# Fitting a nanobody to a bacterial glutaredoxin

The site on this alphaproteobacterial glutaredoxin posed a mixed chemical problem. Aromatic rings and a proline lay among acidic and basic side chains, so a binder had to cover greasy surface without stranding charges away from water or a partner.

Target sequence: MTDIKTAIKDLITTNDVVVYMRGTPNAPRCGFSATVVEIMKRVGAPYTAVNADENHDHWEALAEINDWPTMPQIFVKGEFIGGCDILREMYQSGELEQLLHDKGVTHTHGGHDHGHGGGCCGGH

Starting nanobody (VHH) sequence: EVQLVESGGGLVQAGGSLRLFCAASGFTVSTSFIAWLRQAPGKRREWVALIGGDEPEFYAKSVKDRFTISRDNAKNTVSLQMNSLKPEDTAIYFCAKLRSSSRRRSSSWGQGTQVTVSS

A model of the two together, with the target as the first chain:
């Protein structure tokens, strides 16, 4: 007998990045989920996607666990980071790439802002 | 200014039906996440149903197939059709405007409407 909270905990702790979303990465069902897919593509971080529309037991459990029922929901190294709005803010500020670096998650800097004062490679 | 006013609550016999309404002002329901929540005496508040975009996105397991959330964009209202009511559905029902984030402190809430289901 599988406890759904145990299954979620196993998933989010055994995968570096887990994204619960509406639809799939190739066919997002909402603009918020599509935005998260684009951000993850730009930072170049691999992730495990879970289609919440096909995993309603996970959705209901997450709504209780996180006290918030909307999708998408993003986890990094087992920690709930937030939804689309929070992830977008972290990406735009550079905090997302810093979080991935600090937690040892593989990523690339594709699409990151290069607008350093004084040059593309130096500080301002 | 954002306002939400719930209505339609009342006393109903077990097995009966009731329809709740949430009238919104200061924002457009068609572009918002709107949820129904409920709180029974001595219990924690629980999520009941969520509508976003054009269709319902979430129902609690305890109400799935009995409750339907829907939206009327012309009247700027959201409603909750409650069928096959049970005594355990007795609660104050609230509607809320949500953001896509996980922070419920950013939501706006109505006053609530009492639903009492008698056996």
């Amino acid at each position: 007998m599988t406890d759904i909270k145990t299954a979620i905990k196993d998933l989010i702790t055994t995968n570096d990045v887990v994204v619960y979303m509406r639809g799939t990465p190739n066919a997002p069902r909402c603009g918020f989920s599509a935005t998260v897919v684009e951000i993850m593509k730009r930072v170049g971080a691999p992730y495990t996607a879970v289609n919440a529309d096909e995993n309603h037991d996970h959705w209901e459990a997450l709504a209780e666990i996180n006290d918030w029922p909307t999708m998408p929901q993003i986890f990094v190294k087992g920690e709930f980071i937030g939804g689309c709005d929070i992830l977008r803010e972290m990406y735009q500020s550079g905090e997302l790439e810093q979080l991935l670096h600090d937690k040892g998650v593989t990523h690339t800097h594709g699409g990151h802002d290069h607008g350093h004062g004084g040059g593309c490679c130096g500080g301002h | 200014e954002v306002q939400l006013v719930e209505s339609g609550g009342g006393l109903v016999q077990a097995g009966g039906s009731l329809r709740l309404f949430c009238a919104a002002s200061g924002f457009t329901v068609s572009t918002s996440f709107i949820a129904w929540l409920r709180q029974a005496p001595g219990k924690r508040r629980e999520w009941v149903a969520l509508i976003g975009g054009d269709e319902p996105e979430f129902y609690a397991k305890s109400v799935k197939d009995r409750f339907t959330i829907s939206r009327d964009n012309a009247k700027n209202t959201v409603s909750l059709q409650m069928n096959s009511l049970k005594p355990e559905d007795t609660a104050i029902y609230f509607c809320a405007k949500l953001r896509s984030s996980s922070r419920r402190r950013s939501s706006s809430w109505g006053q609530g409407t009492q639903v009492t289901v008698s056996s």

All structures were predicted, and each outcome came from comparing modelled interfaces, with nothing measured. Residues are numbered sequentially along each chain, without an antibody scheme.

In the starting model, the nanobody's Phe33, Trp47, Leu50 and Leu98 gathered around the target loop from Asp67 to Thr70. Its Glu55 and Glu57 formed salt bridges with target Arg29 and Arg22, respectively. Each candidate was made from the best design so far, called the template.

## S102L

The first candidate put leucine in place of CDR3 Ser102, which lay against target Trp68 and Phe80. The modelled interface deteriorated, and the starting design remained the template. The variant could not be placed reliably on the target, so its contacts were unknown. Leucine often suits aromatic neighbours, but this part of the loop may have lacked room for it.

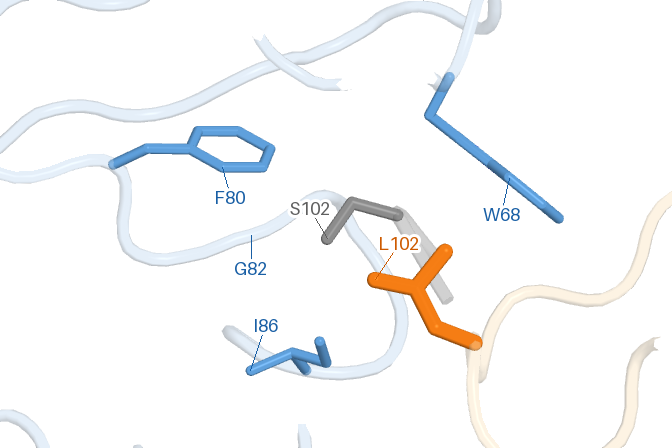
S102L laid onto the earlier pose, with the old side chain gray, the new one orange, and target Trp68, Phe80, Gly82 and Ile86 blue. The close-ups each come from a single predicted structure, whose polar contacts are dashed; a bond that most other predictions lack is treated as absent in the text.

## F58Y

Phe58 in CDR2 rested on the target's helical residues Trp59 and Glu60, and tyrosine added a hydroxyl to its ring. The mutation was expected to reduce affinity and was dropped. No dependable pose emerged, though one possible cost was bringing a polar group into a contact better served by a plain ring.

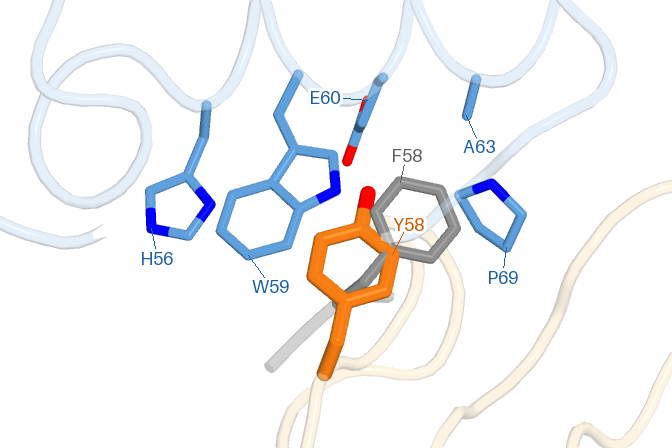
F58Y beside target His56, Trp59, Glu60, Ala63 and Pro69.

## L50I

Leu50 in CDR2, which covered target Pro69 and Thr70, became isoleucine. The modelled interface deteriorated sharply, so leucine stayed. The resulting complex was too uncertain to read. Because the two residues are isomers, shape was the likely issue: isoleucine branches closer to the backbone and may have fitted the target loop poorly.

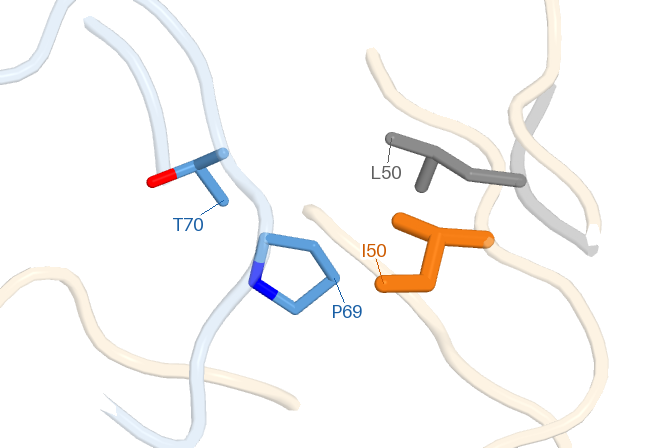
L50I next to target Pro69 and Thr70.

## S107I

Isoleucine replaced Ser107, a CDR3 residue that only grazed target Trp68. This was expected to enhance affinity, and the candidate became the template.

Ile107 settled against Trp68, plausibly covering more of the indole than serine could. The pose also shifted. The backbone of binder Ser102 gained a hydrogen bond to target Glu89, binder Arg103 paired with target Glu95, and binder Arg105 met Trp68, while binder Ser100 lost its hydrogen bond to target Asp85. The benefit may have come from both the added packing and this rearrangement.

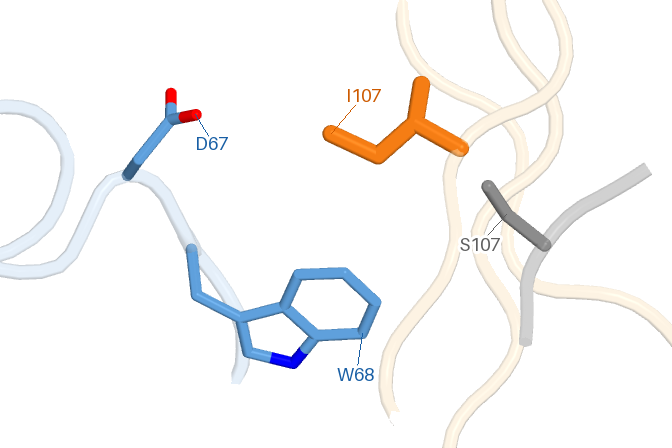
S107I with target Asp67 and Trp68.

## S100V

CDR3 Ser100, now in only light contact with target Trp68 and Asp85, was changed to valine. Predicted affinity was essentially unchanged, and the template was kept. Val100 made nonpolar contact with target Trp68 and Thr70, but the backbone hydrogen bonds from binder Tyr59 to target His56 and from binder Ser102 to target Glu89 disappeared. The gain and losses may have cancelled.

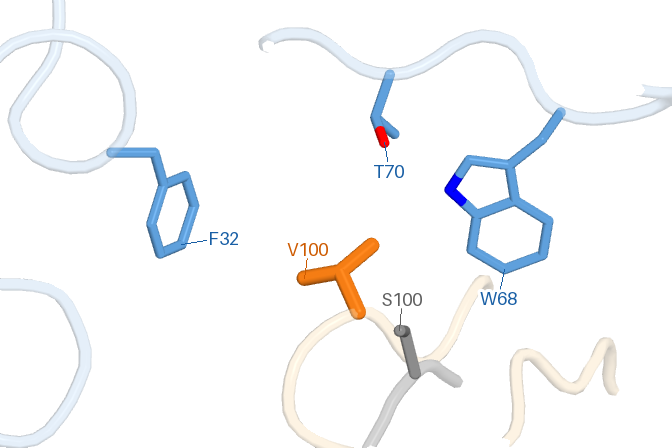
S100V among target Phe32, Trp68 and Thr70.

## Y59N/S100G

This candidate put asparagine at CDR2 Tyr59, whose backbone bonded to target His56, and glycine at binder Ser100, on the fringe of target Trp68 and Asp85. The modelled interface held about level, and neither mutation was carried forward.

Asn59 had no persistent partner, and Gly100 merely brushed Asp85. The pose moved, breaking the links from binder Ser102 and Arg103 to target Glu89 and Glu95. The contacts did not explain why these losses cost so little.

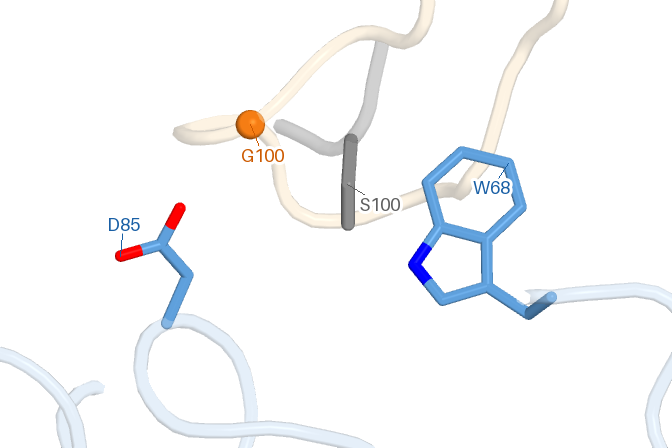
S100G near target Trp68 and Asp85.

## S32N/R99D

Ser32 in CDR1, which had no lasting contact with the target, became asparagine, while Arg99 in CDR3, at the edge of target Trp68, became aspartate. The modelled interface improved greatly, and both mutations joined S107I in the template.

The contacts offered little explanation. Asn32 stayed uninvolved, Asp99 still only skimmed Trp68, and binder Tyr59 lost its backbone bond to target His56. Reversing a charge might have eased repulsion within the arginine-rich CDR3, but neither mutation was tested alone, so the credit belonged to the pair.

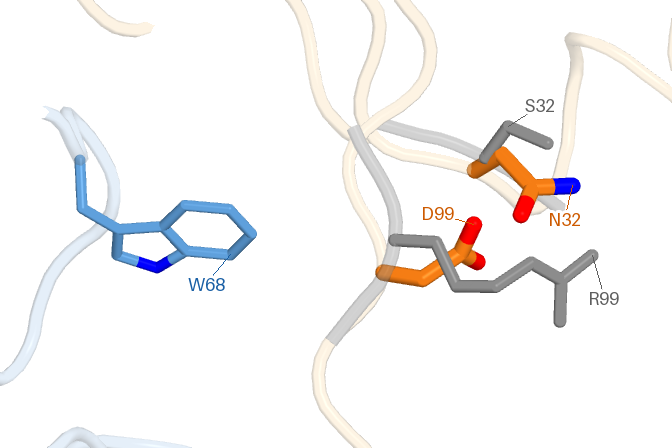
S32N/R99D shown with target Trp68.

## S102M

Methionine was tried at binder Ser102, which in this template made only glancing contact with target Glu89. The change was expected to reduce affinity and was not retained. Met102 engaged Glu89 no more closely and found no new partner. As with leucine, the loop seemed to have taken on bulk that it could not use.

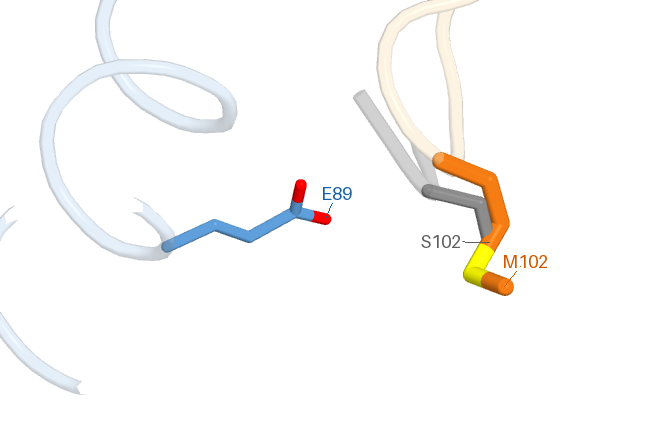
S102M beside target Glu89.

## F58Y

Tyrosine replaced binder Phe58 again, this time in a template where the ring leaned on target Trp59. The modelled interface deteriorated, and phenylalanine was kept.

Tyr58 contacted target His56 as well as Trp59, and binder Arg103 reached target Met90. The added contacts did not account for the result, although the cost of partly removing the hydroxyl from water would fit both tyrosine candidates.

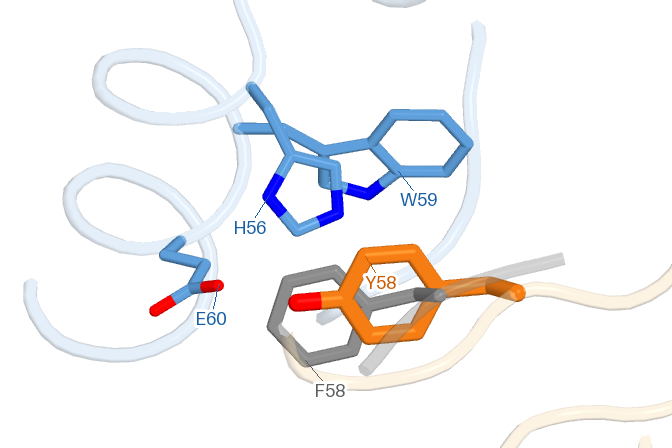
F58Y with target His56, Trp59 and Glu60.

## R103K

CDR3 Arg103 lay along target Glu89 and formed salt bridges with it and with Glu95. Substituting lysine, which preserved the charge, was expected to reduce affinity, so the template stood. Lys103 kept the bridge to Glu95 but lost Glu89. Arginine's broad guanidinium group could probably span neighbouring carboxylates in a way that lysine's amine could not.

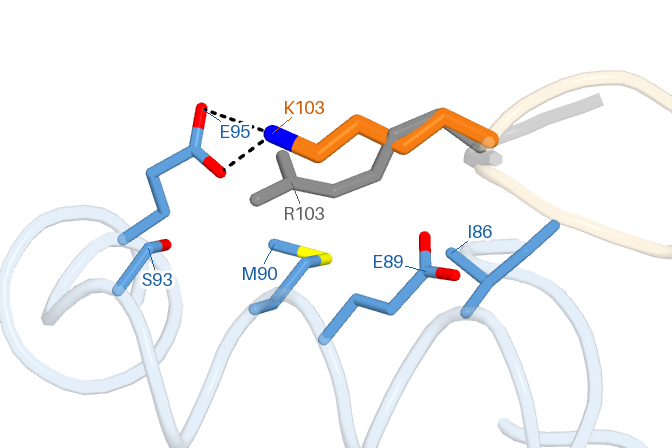
R103K facing target Ile86, Glu89, Met90, Ser93 and Glu95.

## S100I/R105V

Two branched hydrophobic residues entered CDR3 together: isoleucine for Ser100, loosely touching target Trp68 and Asp85, and valine for Arg105, which lay against Trp68. The modelled interface deteriorated severely, and the pair was discarded.

There was no trustworthy pose to inspect. The earlier tolerance of valine at position 100 cast some suspicion on the loss of Arg105, but the two effects could not be separated.

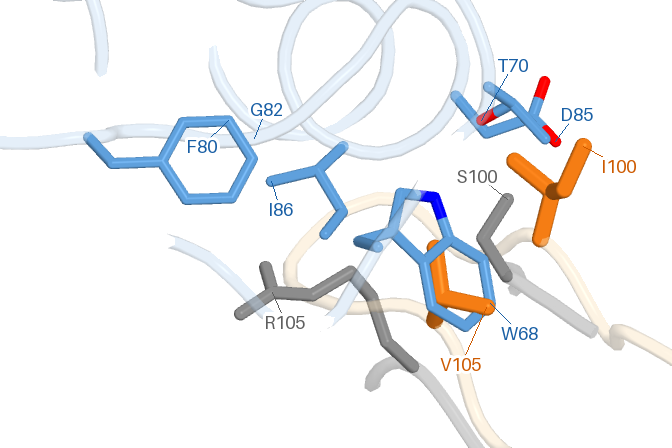
S100I/R105V laid onto the earlier pose, with target Trp68, Thr70, Phe80, Gly82, Asp85 and Ile86.

## R103Y/R105Y

Tyrosines replaced binder Arg103, the partner of target Glu89 and Glu95, and binder Arg105, the neighbour of target Trp68. Together they were expected to reduce affinity greatly, and both arginines stayed. The binding geometry was left unresolved. Tyrosine could not have preserved the salt bridges, and losing two positive charges near an acidic surface probably outweighed any aromatic packing.

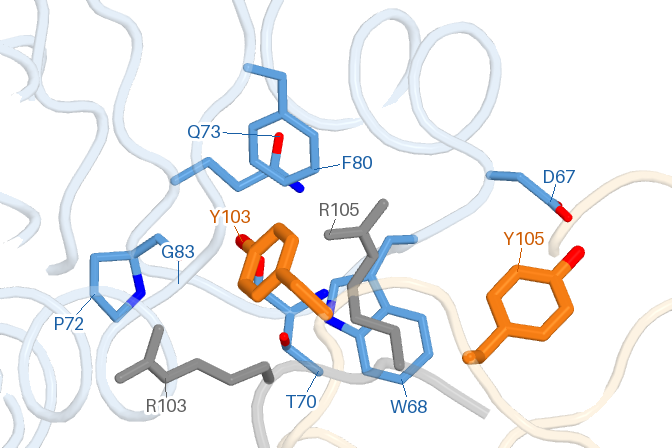
R103Y/R105Y laid onto the earlier pose, with target residues including Asp67, Trp68, Thr70 and Phe80.

## D99L/S100K

Binder Asp99 and Ser100 both sat at the margin of target Trp68, with Ser100 also near target Asp85. They became leucine and lysine, respectively. The modelled interface deteriorated steeply, leaving the template as it was.

Leu99 only grazed Trp68, and Lys100 brushed Asp85 without forming a salt bridge, while binder Arg105 gained contact with target Asp67. These modest changes did not explain so large an effect. Making CDR3 more positive may have unsettled the loop, which would fit the S32N/R99D result without proving a cause.

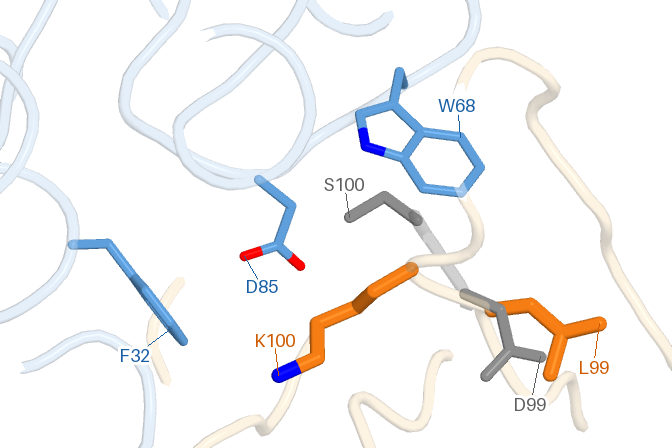
D99L/S100K near target Phe32, Trp68 and Asp85.

## R105L

Here binder Arg105, resting against target Trp68, was changed on its own to leucine. The mutation was expected to reduce affinity substantially and was set aside.

The model gave no reliable placement, but this candidate showed that replacing Arg105 was enough for a large predicted loss. As the valine and tyrosine candidates had fared similarly, arginine probably supplied a charge or reach that hydrophobic surface could not replace.

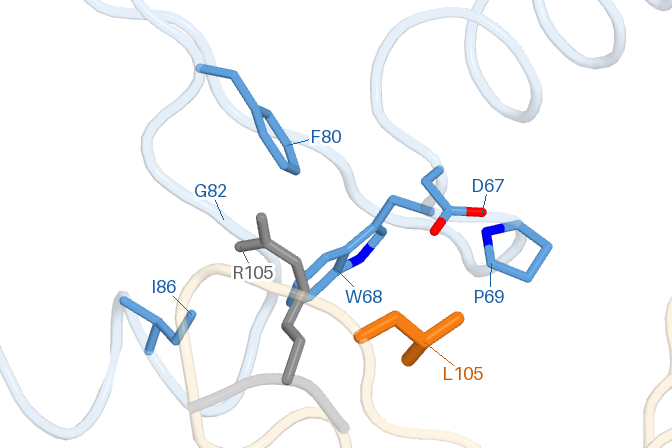
R105L laid onto the earlier pose, with target Asp67, Trp68, Pro69, Phe80, Gly82 and Ile86.

## S102G

Glycine removed the side chain of binder Ser102, still in marginal contact with target Glu89. The modelled interface improved by a wide margin, and the candidate became the template.

The pose shifted, bringing Gly102 lightly against target Trp68, Phe80 and Gly83. Binder Trp47 gained packing with Trp68, binder Glu55 a salt bridge with target Arg29, and binder Glu57 packing with target Arg22. Meanwhile, binder Arg103 let go of target Glu95, and binder Arg105 left Trp68. Glycine's small size and backbone freedom probably let the nanobody seat better, consistent with the setbacks from leucine and methionine.

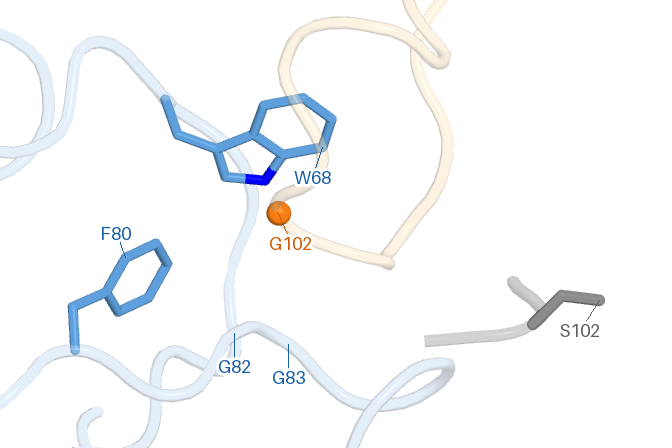
S102G with the old binder laid onto the new pose, beside target Trp68, Phe80, Gly82 and Gly83.

## S32N/R99D/S102G/S107I

The best design overall carried these four mutations. Its interface was modelled with confidence and was greatly improved over the start.

Final sequence: EVQLVESGGGLVQAGGSLRLFCAASGFTVSTNFIAWLRQAPGKRREWVALIGGDEPEFYAKSVKDRFTISRDNAKNTVSLQMNSLKPEDTAIYFCAKLDSSGRRRSISWGQGTQVTVSS

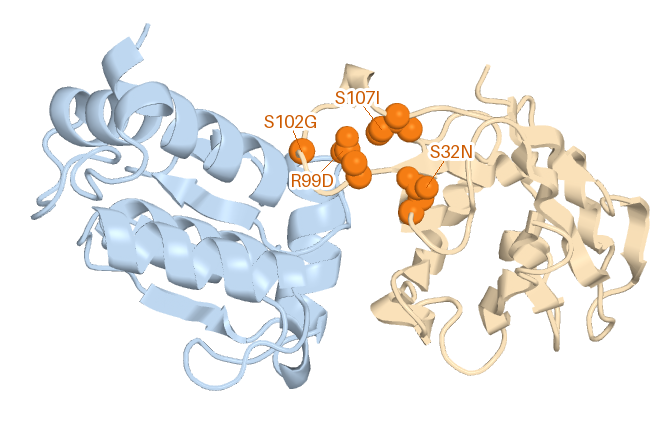
The whole final complex, with the target pale blue, the binder pale orange and the side chains that differ from the start as orange spheres.

## What this target wanted from a binder

The predictions favored closely fitted hydrophobic cover for target Trp68, Pro69 and Thr70, supplied by binder Phe33, Trp47, Leu50, Leu98 and Ile107. Leucine was strongly preferred to isoleucine at position 50, and isoleucine to serine at 107. Against target Trp59 and Glu60, binder position 58 did better with phenylalanine than with tyrosine.

Around that core, the favored model matched charges. Binder Glu55 paired with target Arg22 and Arg29, and binder Glu57 with Arg22, while binder Arg103 and Arg104 paired with target Glu89 and Asp67, respectively. Of these, only position 103 was varied, and arginine was preferred.

Within CDR3, the predictions favored glycine at 102 and gave no reason to enlarge Ser100. In the final model, binder Ser100 and Ser101 bonded backbone to backbone with the target stretch from Gly83 to Asp85. Binder Asn32 and Asp99 were favored as a pair, with the Asp99 backbone bonding to target Thr70, although its charge lay close to target Asp85.

The changes to avoid, by these predictions, were bulk at binder position 102, isoleucine at 50, a ring hydroxyl at 58, the D99L/S100K pair, and replacement of Arg103 or Arg105. Arg105 was tested only before the last shift in pose, which ended its contact with target Trp68, so its role in the final design remained uncertain.